Side-chain choices in a minibinder for an HK97 family phage prohead protease

The target is a bacterial HK97 family phage prohead protease, or possibly one domain of it: MYLTLNFVAEGIEETDEYIEFTVRALSADTEIQTGKGTVVFPSEVLIKRQADLIGKPLLLDHEWKVDKIVGVVVHSWFDDAQKALMARVRIAKEGNEKLISLIKLQPSPIRSVSIGAIVKKQEGQVKDIEFKEISLVFEGADPNAKIMAGRYEDIELSTSEWWDDPELRDKAPNDFFLDPSSRRYPYKTWDGKISCERLKAAMQLSSLHGHKQIYDRAKRLYEKHCKGG

The starting design is an 81-residue minibinder: SKEEEETKKLFKEMSIEETAEYIIEKSTDDKVARKYFKYLVDDTSIEKLNEALMVKNEVASKSPKGREINYVFLMYLISKR

Backbone model:
């Protein structure tokens, strides 16, 4: 199932060194299908962050590799009339001649952009976004994937837990981990309360890895703290 | 040169974040920035650069000067592949 492609090469500007054109990067206030379900990006969030794509790399297929960098975002803004985040992108000519030729074809097989971002949700509502990159993606590459309205296929849903933040994890007490010596199997919230969800995850992971002592400890704690019925 | 050798040595000892901050701080113009990027790229494998790209872009995105220097960096990388 495929999106309506929104790659508009309006006002292609060309110099000896690059081409430059405008794309619709992400639509606001409408349902966008992702691999993790339907998401709506509120206009106020995109307006707040409207300049944050500036300076981000333009990649091929969301790949963070030197040979996949083709350009850069030189400007980004929210367009109220279109209800969308817009981006002006610049593609270097050297080393990208074939790509540029494909972009210029009519019709072009390179017609879609996709935003790579960390999406911050609270109670299922998007509250903030942290842009990482914008990518050119090939039309029709995965007919079974998803509706790709607004080019959001790599939108990452993130709740910032302390164990995913290296600085906070390094500061956590040893007893926040079921295996304190290796600092593995976090099982407490930052305020020190036992998380029943984390104990269940620890039982699954320790069983998978053959860590029987950790499994037994997680099970005992779960039975003591999470089975209050 | 002696300055080049000393700077390359420093880059090998610093973290990715520290290197990015150093280059942003010390670059007075695009020419100086490209000099530092050459020092960095000459002594760093493509695999290590790939691992560091996201972190370098994150550090650079925090300030207007950082974003300017990151633009020069990205265009430099493209020109060298």
């Amino acid at each position: 199932m495929y999106l309506t492609l929104n790659f508009v090469a309006e006002g292609i500007e060309e110099t000896d060194e690059y081409i430059e054109f405008t794309v619709r990067a992400l639509s606001a206030d409408t349902e966008i299908q992702t691999g993790k379900g339907t998401v709506v990006f509120p206009s106020e969030v995109l307006i707040k962050r409207q300049a944050d794509l500036i300076g981000k790399p333009l990649l091929l297929d969301h790949e963070w590799k030197v040979d996949k960098i083709v350009g850069v975002v030189v400007h980004s803004w929210f367009d109220d009339a279109q209800k969308a985040l817009m981006a002006r992108v610049r593609i270097a000519k050297e080393g990208n001649e074939k790509l540029i030729s494909l972009i210029k074809l009519q019709p072009s097989p390179i017609r879609s952009v996709s935003i790579g971002a960390i999406v911050k949700k609270q109670e299922g509502q998007v509250k903030d976004i942290e842009f990482k990159e914008i990518s050119l993606v090939f039309e029709g590459a995965d007919p079974n994937a998803k509706i790709m309205a607004g080019r959001y296929e790599d939108i990452e849903l993130s709740t910032s837990e302390w164990w995913d933040d290296p600085e906070l994890r390094d500061k956590a007490p040893n007893d926040f981990f079921l295996d304190p010596s290796s600092r593995r199997y976090p099982y407490k919230t930052w305020d020190g309360k036992i998380s029943c969800e984390r104990l269940k995850a620890a039982m699954q992971l320790s069983s998978l890895h053959g860590h029987k002592q950790i499994y037994d400890r997680a099970k005992r704690l779960y039975e003591k703290h999470c089975k209050g019925g | 040169s002696k300055e080049e050798e000393e700077t390359k040595k420093l880059f090998k000892e610093m973290s990715i974040e520290e290197t990015a901050e150093y280059i942003i701080e010390k670059s007075t113009d695009d020419k100086v920035a490209r000099k530092y990027f050459k020092y960095l790229v000459d002594d760093t494998s493509i695999e290590k650069l790939n691992e560091a790209l996201m972190v370098k872009n994150e550090v650079a995105s925090k300030s207007p000067k950082g974003r300017e220097i990151n633009y020069v960096f990205l265009m430099y990388l493209i020109s060298k592949r």

The site on the target combines nonpolar residues, including P57, W64, V66, I69, V72 and A92, with polar ones such as K56, R90, N96, E130 and K132. The binder meets it with helices 4 and 5 and its terminal R81. All structures and binding effects here are computed rather than measured, and reflect a model's assessment of the interface. Each candidate makes replacements in the best binder so far, called the template, and is compared with it.

Q: What happens with M to P at position 54 and L to A at position 74?

A: Predicted affinity is lower. In the template, M54 on helix 4 rests against target W64, and L74 on helix 5 covers target P57, I69 and V72. The candidate has no reliable placement. Proline may strain the helix and alanine may leave a gap, but their effects cannot be separated.

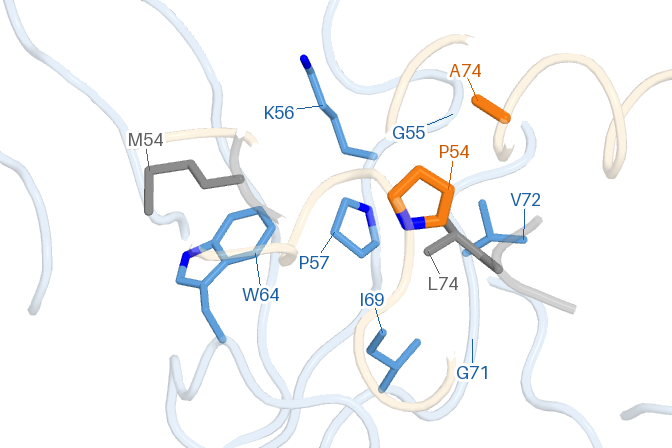
M to P at position 54 and L to A at position 74 are overlaid on the template's pose near target P57, W64, I69 and V72, with old side chains gray, new ones orange and target residues blue. Here and below, any dashes link polar atoms that lie close in one sampled model; the text goes by what most predictions agree on, which may be fewer bonds.

Q: How does I to Y at position 78 fare?

A: It ranks lower. Binder I78, on helix 5, nestles against target I69, V70 and A92. With tyrosine the binding geometry is uncertain, which suggests that a large ring with a polar tip fits this nonpolar spot poorly.

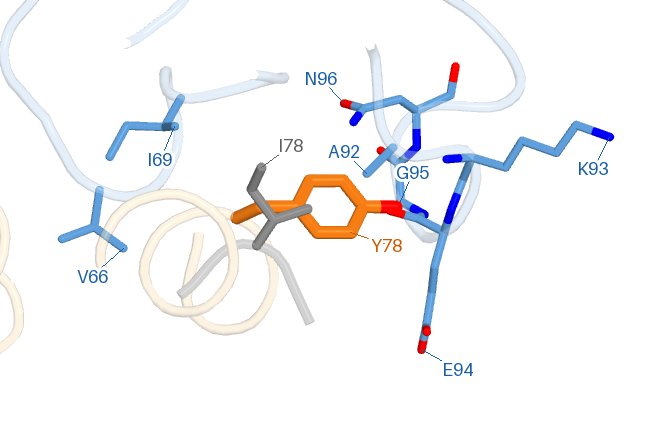
I to Y at position 78 is overlaid on the template's pose near target I69, A92 and N96.

Q: What about D to E at position 42 with M to P at position 54?

A: The modelled interface deteriorates. Binder D42, on helix 3, has no lasting contact with the target, while M54 touches target W64. The candidate cannot be placed with confidence. Proline is again a suspect, though it is not tested alone.

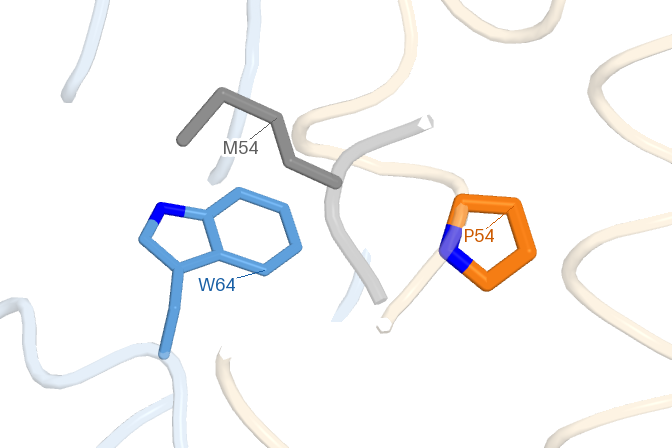
M to P at position 54 is overlaid on the template's pose beside target W64.

Q: What follows from K to F at position 56 and Y to I at position 71?

A: Computed binding goes up, and this candidate becomes the template. Neither side chain at binder position 56 steadily touches the target. On helix 5, Y71 lies against target V72 and R90 and hydrogen-bonds to R90, whereas I71 meets target G55 and V72.

Binder M75 now reaches target V72 and R90, and binder L77 reaches target I69, while binder L53, N57 and S61 lose contacts with target V66, P57 and K56, respectively. The smaller isoleucine may let helix 5 settle closer, although either replacement could be responsible.

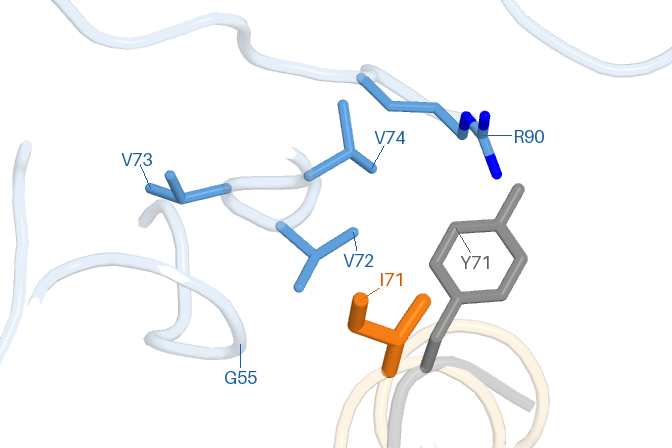
Y to I at position 71 is shown with target G55, V72 and R90.

Q: What does I to M at position 16 do?

A: The candidate is predicted to bind better and becomes the template. This helix 2 position has no steady target contact before or after, so the contacts do not explain the gain.

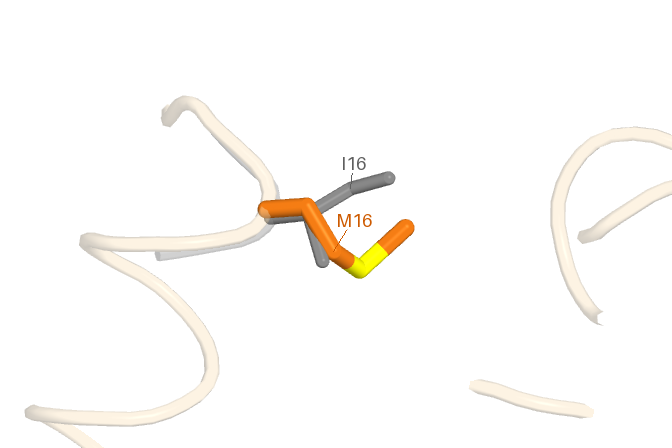
I to M at position 16 is shown, with no target residue near enough to draw.

Q: And N to F at position 57?

A: Predicted affinity is far lower. Binder N57, on helix 4, touches target W64 and hydrogen-bonds to the backbone of target K132. No dependable pose emerges with phenylalanine, which cannot make that bond and may crowd the interface.

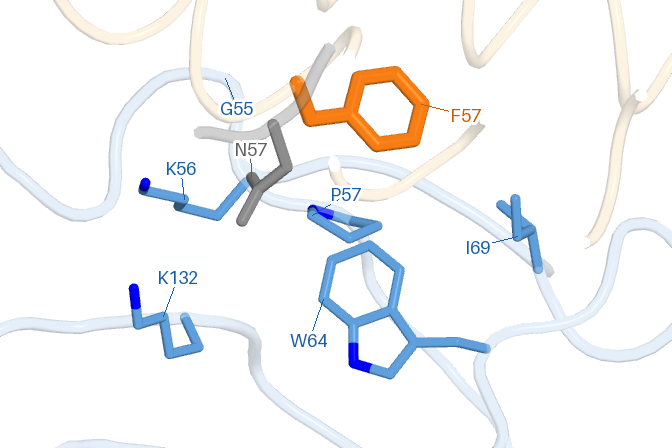
N to F at position 57 is shown with target P57, W64 and K132.

Q: Where does L to R at position 74 rank?

A: It ranks far lower. Binder L74 sits on the nonpolar patch of target P57, I69 and V72. The arginine version has no convincing placement, plausibly because burying a charge there is costly.

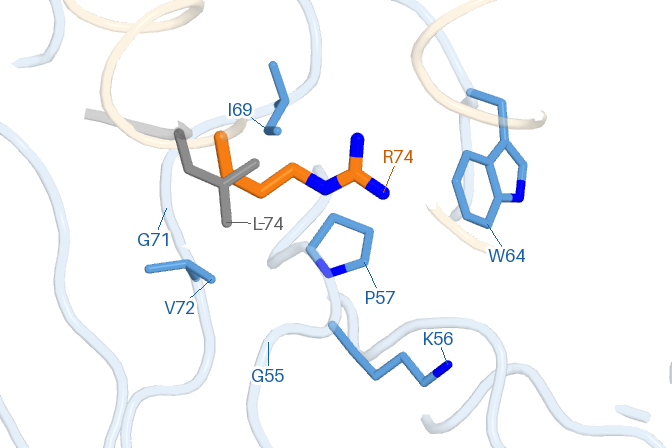
L to R at position 74 is shown with target P57, I69 and V72.

Q: What is the effect of E to I at position 58?

A: Computed binding goes down. Binder E58, on helix 4, lies against target K132 and forms a salt bridge with it, while isoleucine makes no lasting contact. The bridge seems to be worth more than any relief from the like charge of nearby target E130.

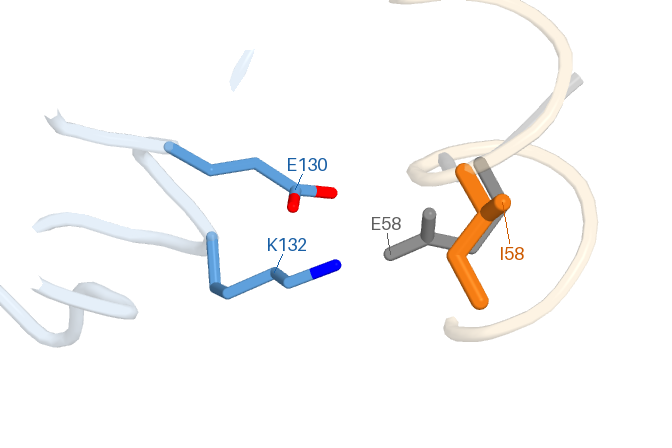
E to I at position 58 is shown with target E130 and K132.

Q: How about L to Y at position 77 with I to F at position 78?

A: The modelled interface deteriorates sharply. Both original helix 5 residues touch target I69, and binder I78 also meets target V70, G71 and A92. The candidate's pose is unresolved. Adjacent aromatic rings may be too bulky here, though neither can be blamed individually.

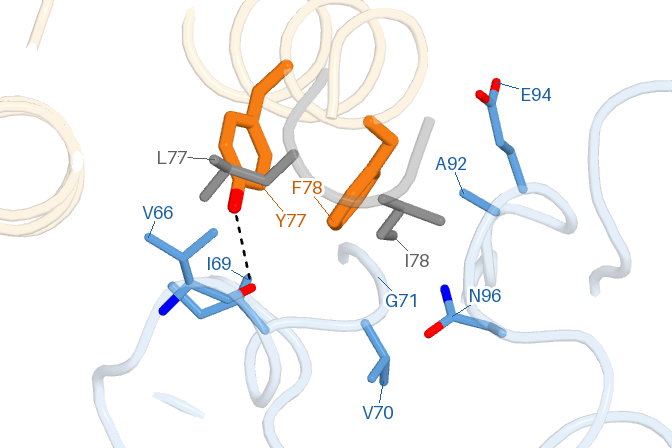
L to Y at position 77 and I to F at position 78 are shown with target I69, V70 and A92.

Q: What comes of I to L at position 46?

A: The candidate is predicted to bind worse. Both side chains contact target V66 from helix 4, so the contacts offer no explanation. Their different branching may alter the fit.

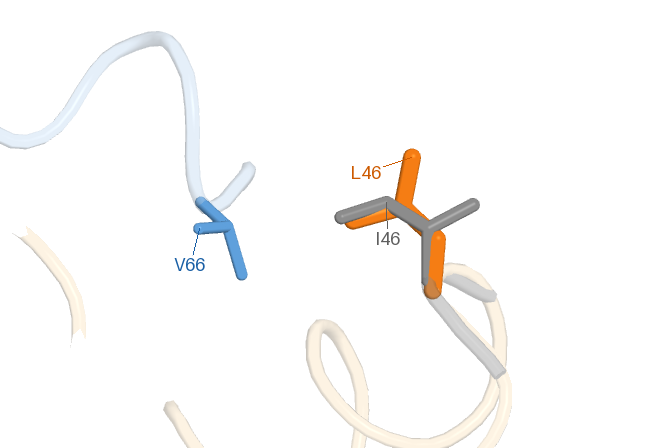
I to L at position 46 is shown beside target V66.

Q: On the present template, what happens with M to P at position 54 and L to A at position 74?

A: The modelled interface improves, and both replacements enter the template. Binder P54 keeps methionine's contact with target W64. Binder A74 retains target V72 but gives up target P57 and I69.

Elsewhere, binder L49 gains contact with target V66, binder S61 regains its hydrogen bond to target K56, and binder N57 switches its hydrogen bond from the backbone of target K132 to that of G55. Target G55 in turn loses its bond to binder N70 and its contact with binder I71. The same pair ranks lower on the starting design, so the intervening replacements probably change how it is accommodated.

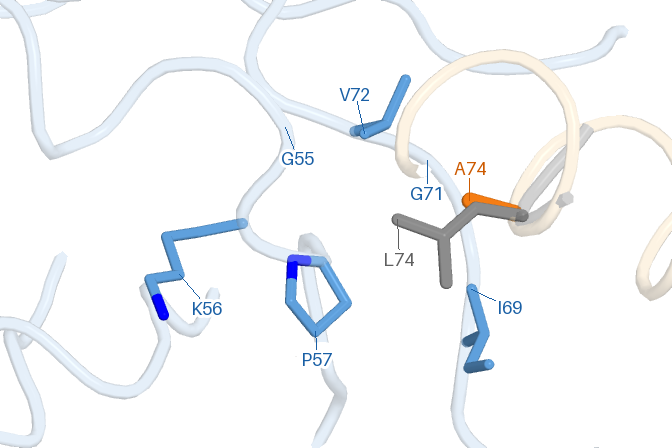
L to A at position 74 is shown with target P57, I69 and V72.

Q: What do E to I at position 58 and I to L at position 78 do together?

A: Computed binding drops steeply. In the template, E58 pairs with target K132, and I78 fits against target I69, V70, G71 and A92. The candidate lacks a trustworthy pose. Losing the salt bridge probably hurts again, and leucine's different shape may add to the cost.

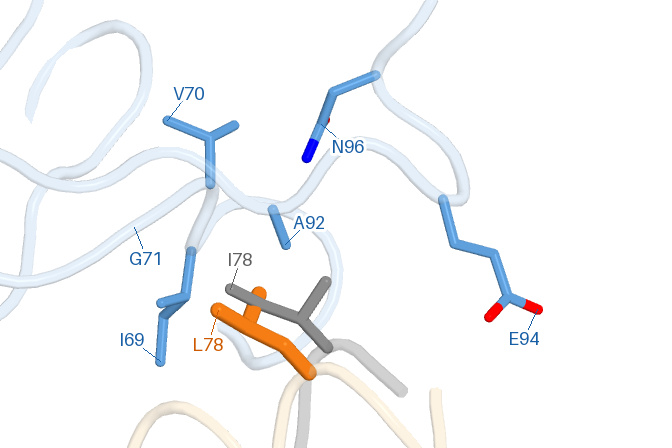
I to L at position 78 is shown with target I69, V70, G71 and A92.

Q: What about L to R at position 53 with I to K at position 78?

A: This candidate ranks far lower. Binder L53, on helix 4, lies among target W64, K65, V66 and I69, and binder I78 occupies the patch around target A92. No reliable arrangement is found, perhaps because both replacements bring charge into largely nonpolar surroundings.

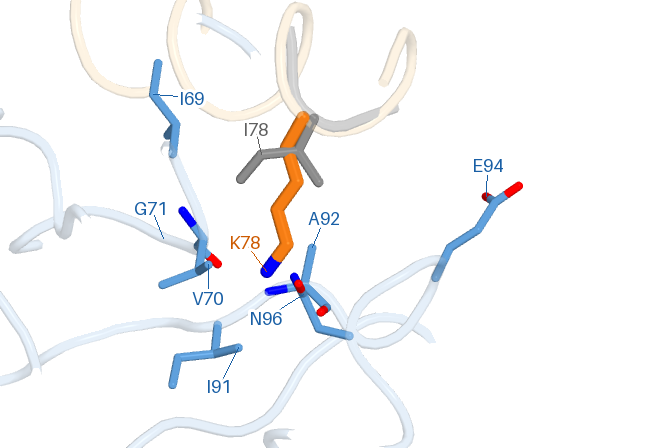
I to K at position 78 is overlaid on the template's pose near target I69, V70 and A92.

Q: How does L to D at position 53 fare?

A: Predicted affinity is much lower. Aspartate hydrogen-bonds to target W64 but loses leucine's packing against target W64, K65, V66 and I69. Binder I46 and L49 also let go of target V66. The new bond apparently cannot make up for this hydrophobic cluster.

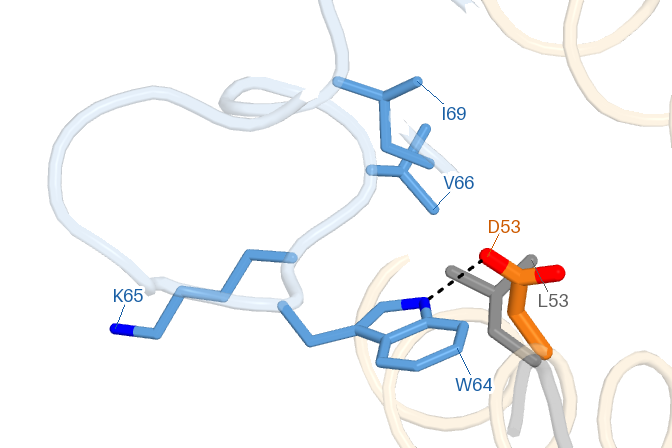
L to D at position 53 is shown with target W64, K65, V66 and I69.

Q: What results from N to E at position 70 and R to H at position 81?

A: The candidate is predicted to bind far worse. Binder position 70, on helix 5, touches target G55 either way. Binder R81 hydrogen-bonds to target N96 and to the backbone of target V66, D67 and I69, whereas histidine only grazes D67. Binder I46 also loses target V66. The loss of arginine's reach and hydrogen bonds is the likelier cause, though it is not isolated.

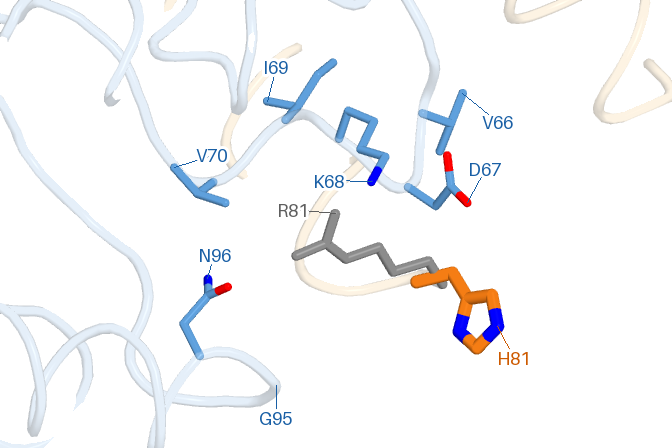
R to H at position 81 is shown with target V66, D67, I69 and N96.

The best design overall carries M16, P54, F56, I71 and A74. It ranks far higher than the start, and its interface is predicted with confidence: SKEEEETKKLFKEMSMEETAEYIIEKSTDDKVARKYFKYLVDDTSIEKLNEALPVFNEVASKSPKGREINIVFAMYLISKR

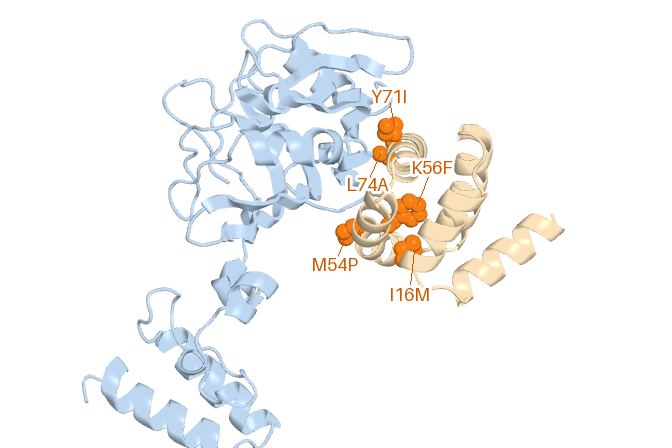
The final complex is shown with the target pale blue, the binder pale orange and side chains that differ from the start as orange spheres.

For this target, the predictions favor aliphatic side chains on its nonpolar patches: binder L53 among target W64, V66 and I69, binder I46 on target V66, and binder I78 against target I69 and A92. Binder I71, A74 and M75 cover target V72, although I71 is favored only as tested with F56, and A74 only with P54 on the later template. Binder M16 is preferred without steadily touching the target.

Around this core, the predictions favor polar partners: binder N57 for the target backbone, an acidic E58 for target K132, and probably a long R81 for target N96 and the backbone near target D67. They argue against charge at binder positions 53 and 74, and probably 78, against aromatic rings at 57 and 78, and against giving up the salt bridge at 58.